# An antibody Fv against a Halomonas DUF3568 family protein

The target is a DUF3568 family protein from Halomonas: MRRWLLGFVLTVTLGGCASMAPPAPAEPATGNVPGSVVEVLDESMALLMESGYVIRHADADLGRVEAILGRWPGYRVRLEVQPAERGSRVEMTALRGGYPLPPDLLEPWLMTLRSRLGSGL

The starting Fv, numbered sequentially along each chain, is: VH: QVQLVQSGAEVKKPGASVKVSCKASGYTFTDDYMHWVRQAPGQGLEWMGRIDPSDGDTKYAPRLQDRVTMTRDTSTSTVYMELSSLRSEDTAVYYCARLDLVDPRNKTVWGQGTTVTVSS VL: DVVMTQSPLSLPVTLGQPASISCKSSQSLYEEIVGTYLNWFQQRPGQSPRRLIYKVSNRDSGVPDRFSGSGSGTDFTLKISRVEAEDVGVYYCMQSLYFPFTFGQGTRLEIK

A model of the two together, with the target as the first chain:
Amino acid sequence: MRRWLLGFVLTVTLGGCASMAPPAPAEPATGNVPGSVVEVLDESMALLMESGYVIRHADADLGRVEAILGRWPGYRVRLEVQPAERGSRVEMTALRGGYPLPPDLLEPWLMTLRSRLGSGL
Amino acid sequence: QVQLVQSGAEVKKPGASVKVSCKASGYTFTDDYMHWVRQAPGQGLEWMGRIDPSDGDTKYAPRLQDRVTMTRDTSTSTVYMELSSLRSEDTAVYYCARLDLVDPRNKTVWGQGTTVTVSS
Amino acid sequence: DVVMTQSPLSLPVTLGQPASISCKSSQSLYEEIVGTYLNWFQQRPGQSPRRLIYKVSNRDSGVPDRFSGSGSGTDFTLKISRVEAEDVGVYYCMQSLYFPFTFGQGTRLEIK
Repeated sequence: MRRWLLGFVLTVTLGGCASMAPPAPAEPATGNVPGSVVEVLDESMALLMESGYVIRHADADLGRVEAILGRWPGYRVRLEVQPAERGSRVEMTALRGGYPLPPDLLEPWLMTLRSRLGSGL
Repeated sequence: QVQLVQSGAEVKKPGASVKVSCKASGYTFTDDYMHWVRQAPGQGLEWMGRIDPSDGDTKYAPRLQDRVTMTRDTSTSTVYMELSSLRSEDTAVYYCARLDLVDPRNKTVWGQGTTVTVSS
Repeated sequence: DVVMTQSPLSLPVTLGQPASISCKSSQSLYEEIVGTYLNWFQQRPGQSPRRLIYKVSNRDSGVPDRFSGSGSGTDFTLKISRVEAEDVGVYYCMQSLYFPFTFGQGTRLEIK
């Protein structure tokens, strides 16, 4: 098992200084959903707003939504939506208090989105 | 109406493999995850994993991930669960299930179960 | 893995009386971005399981209103206000927030 060896490359070489390596970028949660990019973005924004999020940025041409929830410790969500052969592909990341959530915790949100789009909205 | 119909009972020896099929009908096959859950005689339920039929993506319970393989065939709307290196403790009823854990408008649907008996 | 512990494991009840089943998780099932993912299933004798409750307290379609769920964090309860003969079976709680999804051991409800 090599899990502790992954962190030594850069932080150890600076061992004489207090160094705070940034958290590794979170791997996005991904899923396929029915619908066009625009339909998926619209439904994603609706679901986020129902959950109390404020949409910070939405761009249909880029297929992107960013949203925040100000409830402590603070949440930020980013969606990236692209066309796929049968519908769209969604990538989702979320920060809690500035730290990435593991992608497995986001799967229920993606499943909710897929269900809303596939239930004949 | 939504149905999940599983393949018939199997009797296997230790060390063999079993492949159980689950045919879906009455909904768009690629819309929802398919889960596999097993139940040993007189015991509770154990989640084995799930597959996304749209792209074949899988998540397996860590206890089983070295021995379980889930696949699907979109042309026949069928998912498969294969469990290898069978042991006597793998004797169970194996269920496929459409578990919509998030949307109340979609009902959960379970297959009828497939009994797999592992005995020498 | 999140361990789900049910009590009691065996629950004999007189017809028409209330029943209560406890489910405790080894860690909190709450995550703000998705909520609390605690479910209850019923398995009648010789049948496949069916969902009764999702997200702690929401009854599935067609589930009688005598079934109710409550709880938060690590402690959850399923209540049946008046047990009927058709309620005989095994009841399972299940968490669906963390992989792998895990069930409680089951509570066998019987009419005495």

All structures and changes in binding described here come from computation, not from measurement.

## The CDR3 loops and the target's helical residues

The first mutant, L:Y98E in the light chain, is predicted to weaken binding to the target greatly. In the starting design, L:Tyr98 of CDR-L3 rests against target Leu105. Glutamate replaces a broad aromatic surface with a charged group that prefers water, probably a poor partner for leucine. The mutant has no reliable pose, so this explanation rests on the old contact alone. The starting design stays.

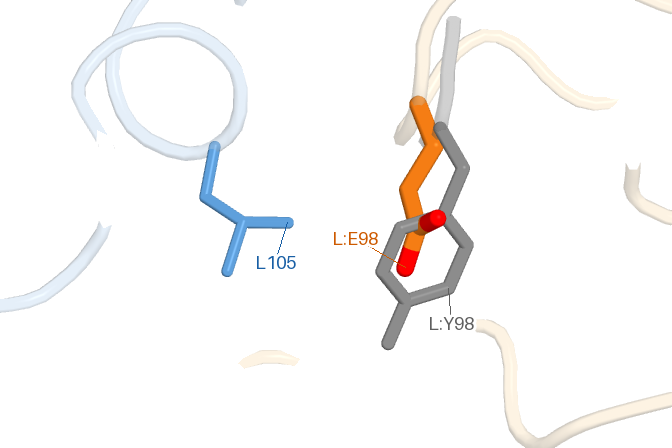
L:Y98E beside target Leu105, with the old side chain in gray, the new one in orange and the target in blue. Here and below, any dashes link polar atoms that lie close in one sampled model; the text follows the consensus of the predictions, so the two can differ.

The heavy-chain mutant H:D103T gains predicted affinity. In CDR-H3, H:Asp103 lies against target Ser115 and hydrogen-bonds to it, and threonine keeps the bond. Elsewhere, H:Thr30 gains a hydrogen bond to the backbone of target Leu121, and H:Asp31 touches and bonds to target Ser119. In exchange, H:Tyr33 loses its hydrogen bond to target Glu107, and H:Val102 its contact with target Thr112. A neutral hydroxyl seems sufficient here, and the benefit may come from how the neighboring loop settles. This becomes the best design so far.

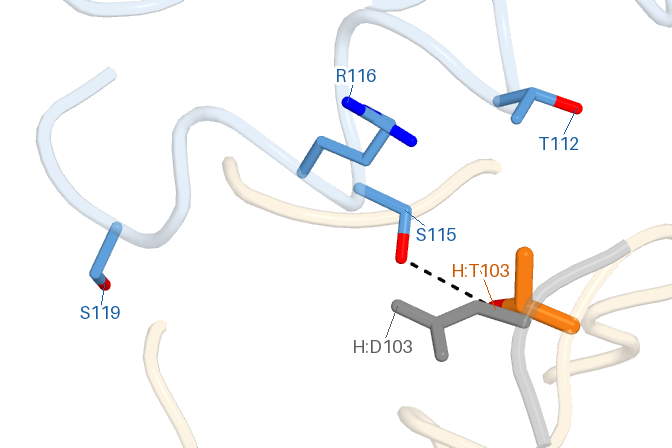
H:D103T with target Thr112, Ser115, Arg116 and Ser119.

## Around target Leu121 and Pro108

Predicted engagement of the target wanes with H:S54N. In CDR-H2, H:Ser54 sits against target Leu121, whereas the larger asparagine only grazes target Asn32, Arg86 and Arg114. The newly gained hydrogen bonds from H:Thr30 and H:Asp31 also disappear. The extra bulk may disturb the fit against the end of the target chain, and serine is retained.

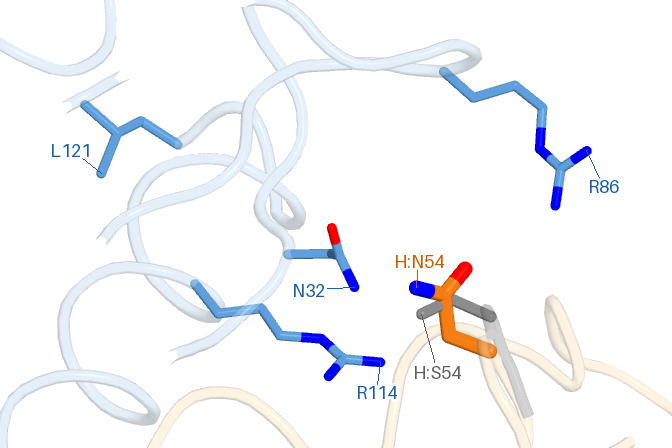
H:S54N with target Asn32, Arg86, Arg114 and Leu121.

In the modelled complex, L:Y37Q binds more favorably than the best design so far. This CDR-L1 position meets target Pro108 with either tyrosine or glutamine. The differences lie in the heavy chain: H:Ser54 gains a hydrogen bond to target Asn32, and H:Val102 recovers target Thr112. Meanwhile H:Thr30 and H:Ser54 let go of target Leu121, and H:Asp31 stops packing against target Ser119. Perhaps the slimmer, flexible glutamine lets the Fv seat differently while still reaching the proline. L:Y37Q is carried forward with H:D103T.

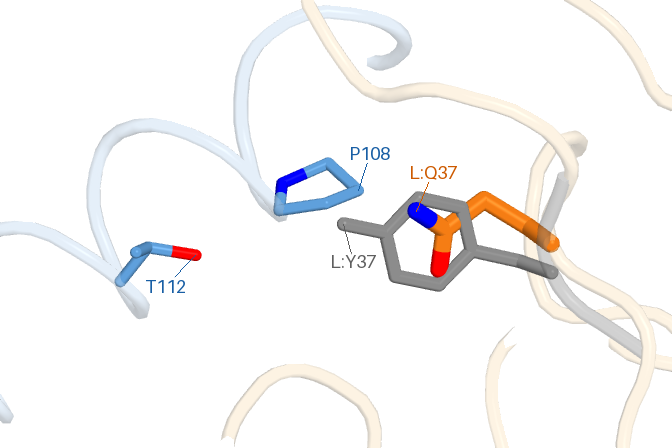
L:Y37Q with target Pro108 and Thr112.

## The heavy chain along target Asp104 to Thr112

H:K59N is predicted to weaken binding sharply. H:Lys59 of CDR-H2 forms a salt bridge with target Asp104, and the shorter, neutral asparagine cannot replace that pairing. No dependable structure emerges for the mutant, but the missing charge is a likely cause. Lysine stays.

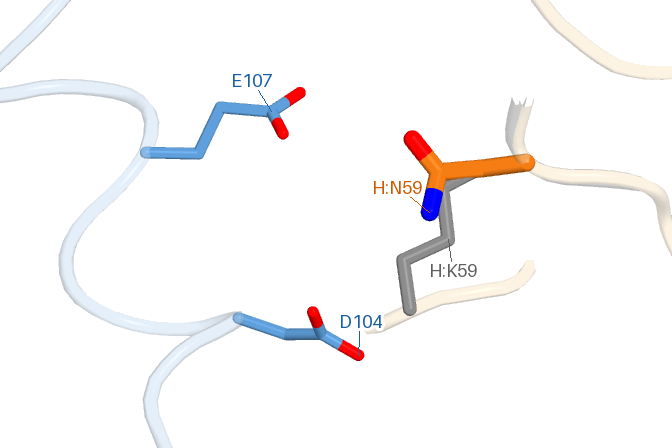
H:K59N laid onto the earlier design's pose, with target Asp104 and Glu107.

The H:V102T mutant keeps about the same predicted affinity. H:Val102 of CDR-H3 nestles against target Pro108, Met111 and Thr112. Threonine has nearly the same shape, with a hydroxyl in place of one methyl group. It keeps the proline contact, loses the methionine contact and hydrogen-bonds to target Thr112. The new bond appears to offset the lost packing, and the mutation is not adopted.

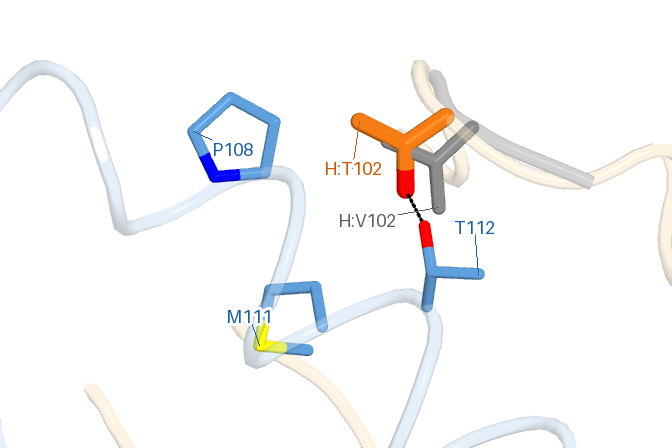
H:V102T with target Pro108, Met111 and Thr112.

## CDR-H1 and the end of the target chain

Computed engagement persists essentially unchanged with H:Y27M. Neither tyrosine nor methionine makes a lasting target contact from this position. Elsewhere, H:Thr103 picks up target Thr112 while H:Ser54 loses its bond to target Asn32. A neutral result is reasonable for a side chain with no direct role, and tyrosine remains.

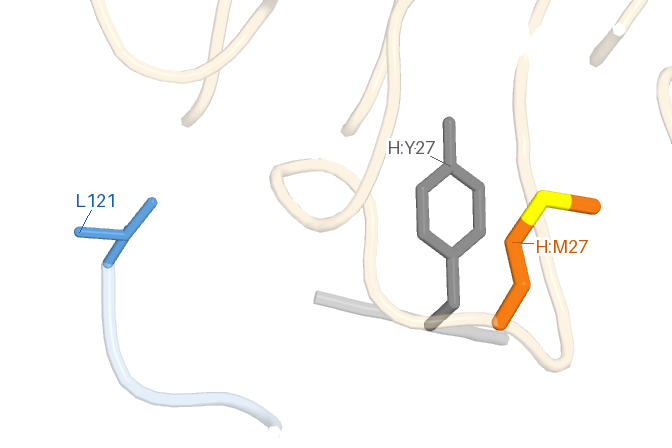
H:Y27M with target Leu121.

In the model, H:D31T binds about as favorably as the best design so far. H:Asp31 hydrogen-bonds to target Arg114 through its backbone, so the bond can survive a change of side chain, as it does here. Threonine also leans on target Ser119, and H:Thr30 and H:Ser54 regain target Leu121, but the bond from H:Ser54 to target Asn32 is lost. These exchanges seem to balance, and aspartate is kept.

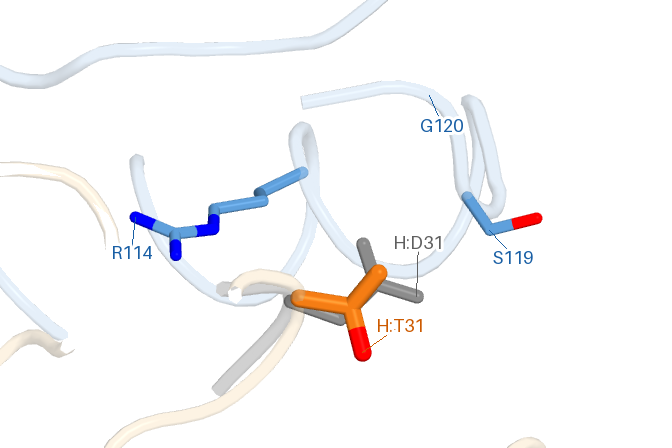
H:D31T with target Arg114, Ser119 and Gly120.

## Target Glu107 and the aromatic patch

H:R50D is expected to weaken binding severely. H:Arg50 of CDR-H2 makes a salt bridge with target Glu107. Aspartate removes that attraction and could repel the glutamate, although the mutant cannot be placed on the target with confidence. Together with H:K59N, this suggests that the acidic stretch of helix needs positive partners. Arginine stays.

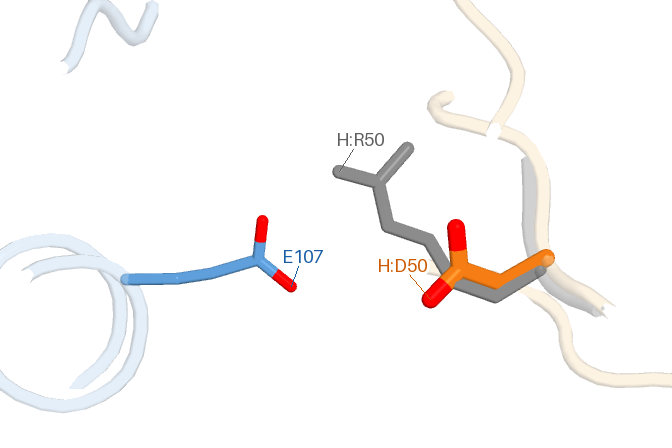
H:R50D laid onto the earlier design's pose, with target Glu107.

The L:I33R mutant loses a great deal of predicted affinity. L:Ile33 of CDR-L1 fits against target Tyr53 and Trp109, aromatic residues that suit a compact, nonpolar side chain. Arginine is longer, and its charge is costly to remove from water. The mutant's pose is uncertain, so size and charge cannot be separated as causes. Isoleucine is retained.

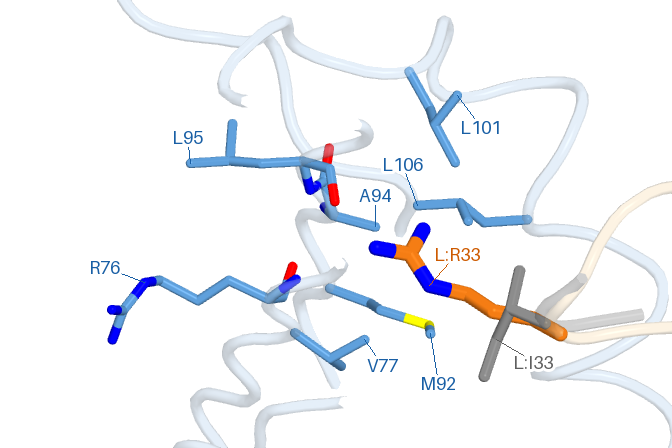
L:I33R laid onto the earlier design's pose, with target residues including Val77, Met92, Leu101 and Leu106.

## The margins near target Arg114 and Met111

Predicted engagement intensifies with H:D32S. H:Asp32 of CDR-H1 has no persistent target contact, and serine only brushes target Arg114. The one gain elsewhere is packing between H:Thr103 and target Thr112. These contacts do not fully explain the improvement, though removing a charge with no target partner may help the loop settle. H:D32S joins the best design so far.

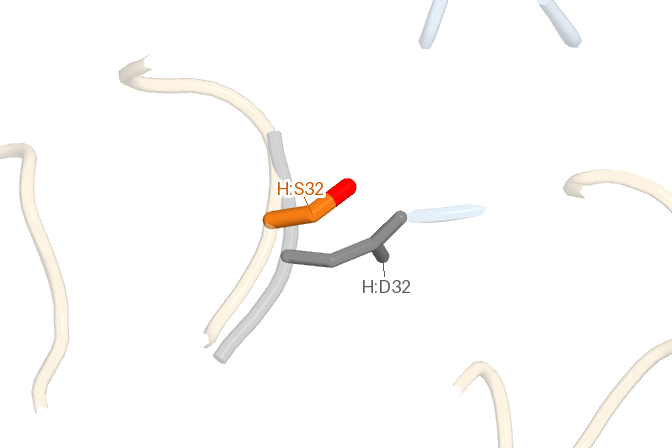
H:D32S, with no target residue close enough to be drawn.

In the computed complex, L:F101Y binds about as favorably as the best design so far. L:Phe101 of CDR-L3 makes no regular contact with the target. Tyrosine adds a hydroxyl and just reaches target Glu107 and Met111, apparently too lightly to matter. Phenylalanine stays.

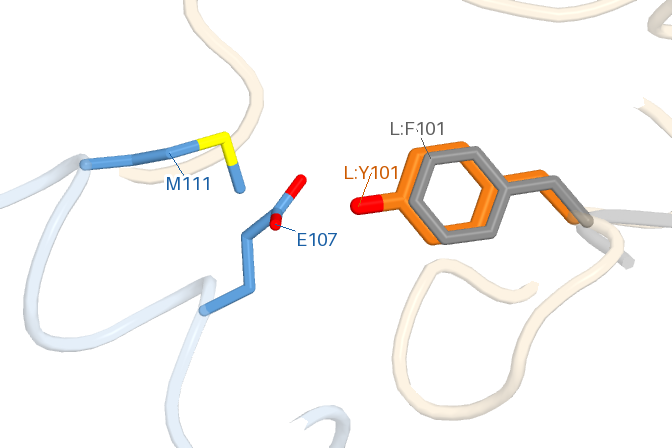
L:F101Y with target Glu107 and Met111.

## Along CDR-L1

L:Q37I is predicted to weaken binding greatly. L:Gln37 rests on target Pro108, but isoleucine holds no steady contact. H:Tyr33 also loses target Glu107, and H:Val102 loses target Thr112. H:Thr103 now bonds to target Ser115 through its backbone instead of its side chain. A new salt bridge from H:Lys59 to target Glu107 and a backbone bond from H:Arg105 to target Ser115 do not compensate. Tyrosine and glutamine both reach the proline, so the shorter isoleucine, branched near the backbone, may have an unsuitable shape. Glutamine is kept.

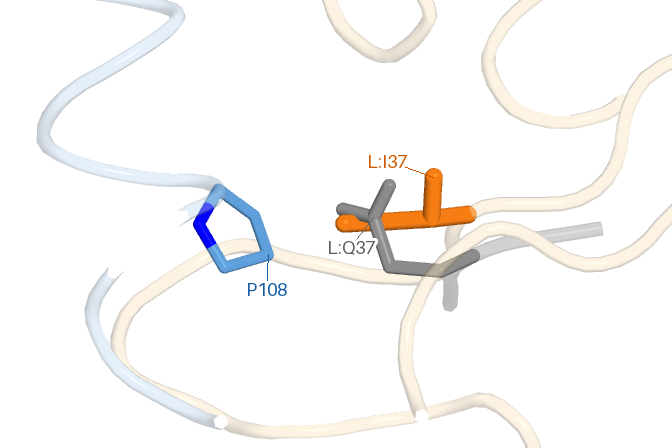
L:Q37I with target Pro108.

The L:L29V mutant roughly keeps its predicted affinity. Neither leucine nor the smaller valine touches the target consistently, and no other contacts change. The loop seems to tolerate this modest trimming, which is not carried forward.

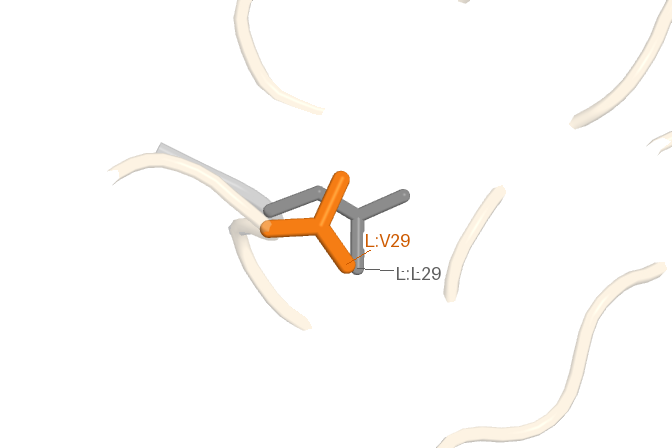
L:L29V, with no target residue near enough to be shown.

## The whole interface

The best design overall is H:D32S+H:D103T+L:Y37Q, which is predicted to bind far better than the starting Fv.

Its sequence is: VH: QVQLVQSGAEVKKPGASVKVSCKASGYTFTDSYMHWVRQAPGQGLEWMGRIDPSDGDTKYAPRLQDRVTMTRDTSTSTVYMELSSLRSEDTAVYYCARLDLVTPRNKTVWGQGTTVTVSS VL: DVVMTQSPLSLPVTLGQPASISCKSSQSLYEEIVGTQLNWFQQRPGQSPRRLIYKVSNRDSGVPDRFSGSGSGTDFTLKISRVEAEDVGVYYCMQSLYFPFTFGQGTRLEIK

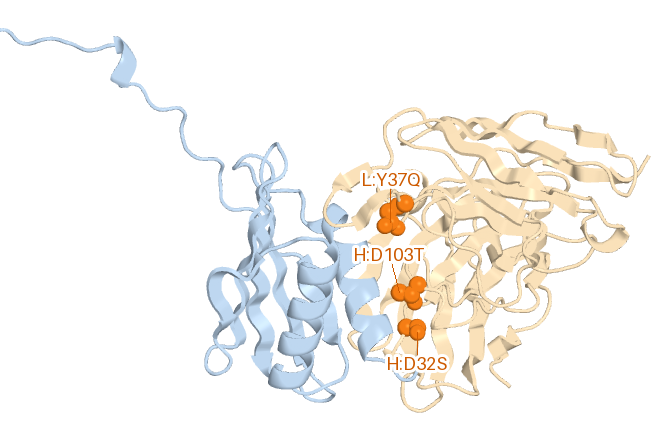
The final complex, with the target in pale blue, the binder in pale orange and the side chains changed by H:D32S+H:D103T+L:Y37Q as orange spheres.

The predictions favor positive side chains at H:50 and H:59, opposite target Glu107 and Asp104. They also favor a compact hydrophobic residue at L:33, against target Tyr53 and Trp109, and tyrosine over glutamate at L:98, against target Leu105. The final model has further salt bridges from H:Asp52, H:Asp55, L:Glu31 and L:Glu32 to target Arg114, Arg89, Arg96 and Arg71, respectively, though no mutant tests them.

Around these anchors, the preferred side chains are neutral and polar: threonine at H:103 to bond with target Ser115, serine at H:32 and H:54, and glutamine at L:37 to reach target Pro108. Either valine or threonine serves at H:102. The predictions argue against removing or reversing the two positive charges, putting charge on the hydrophobic contacts, enlarging H:Ser54 to asparagine, or placing a short, branched side chain such as isoleucine at L:37.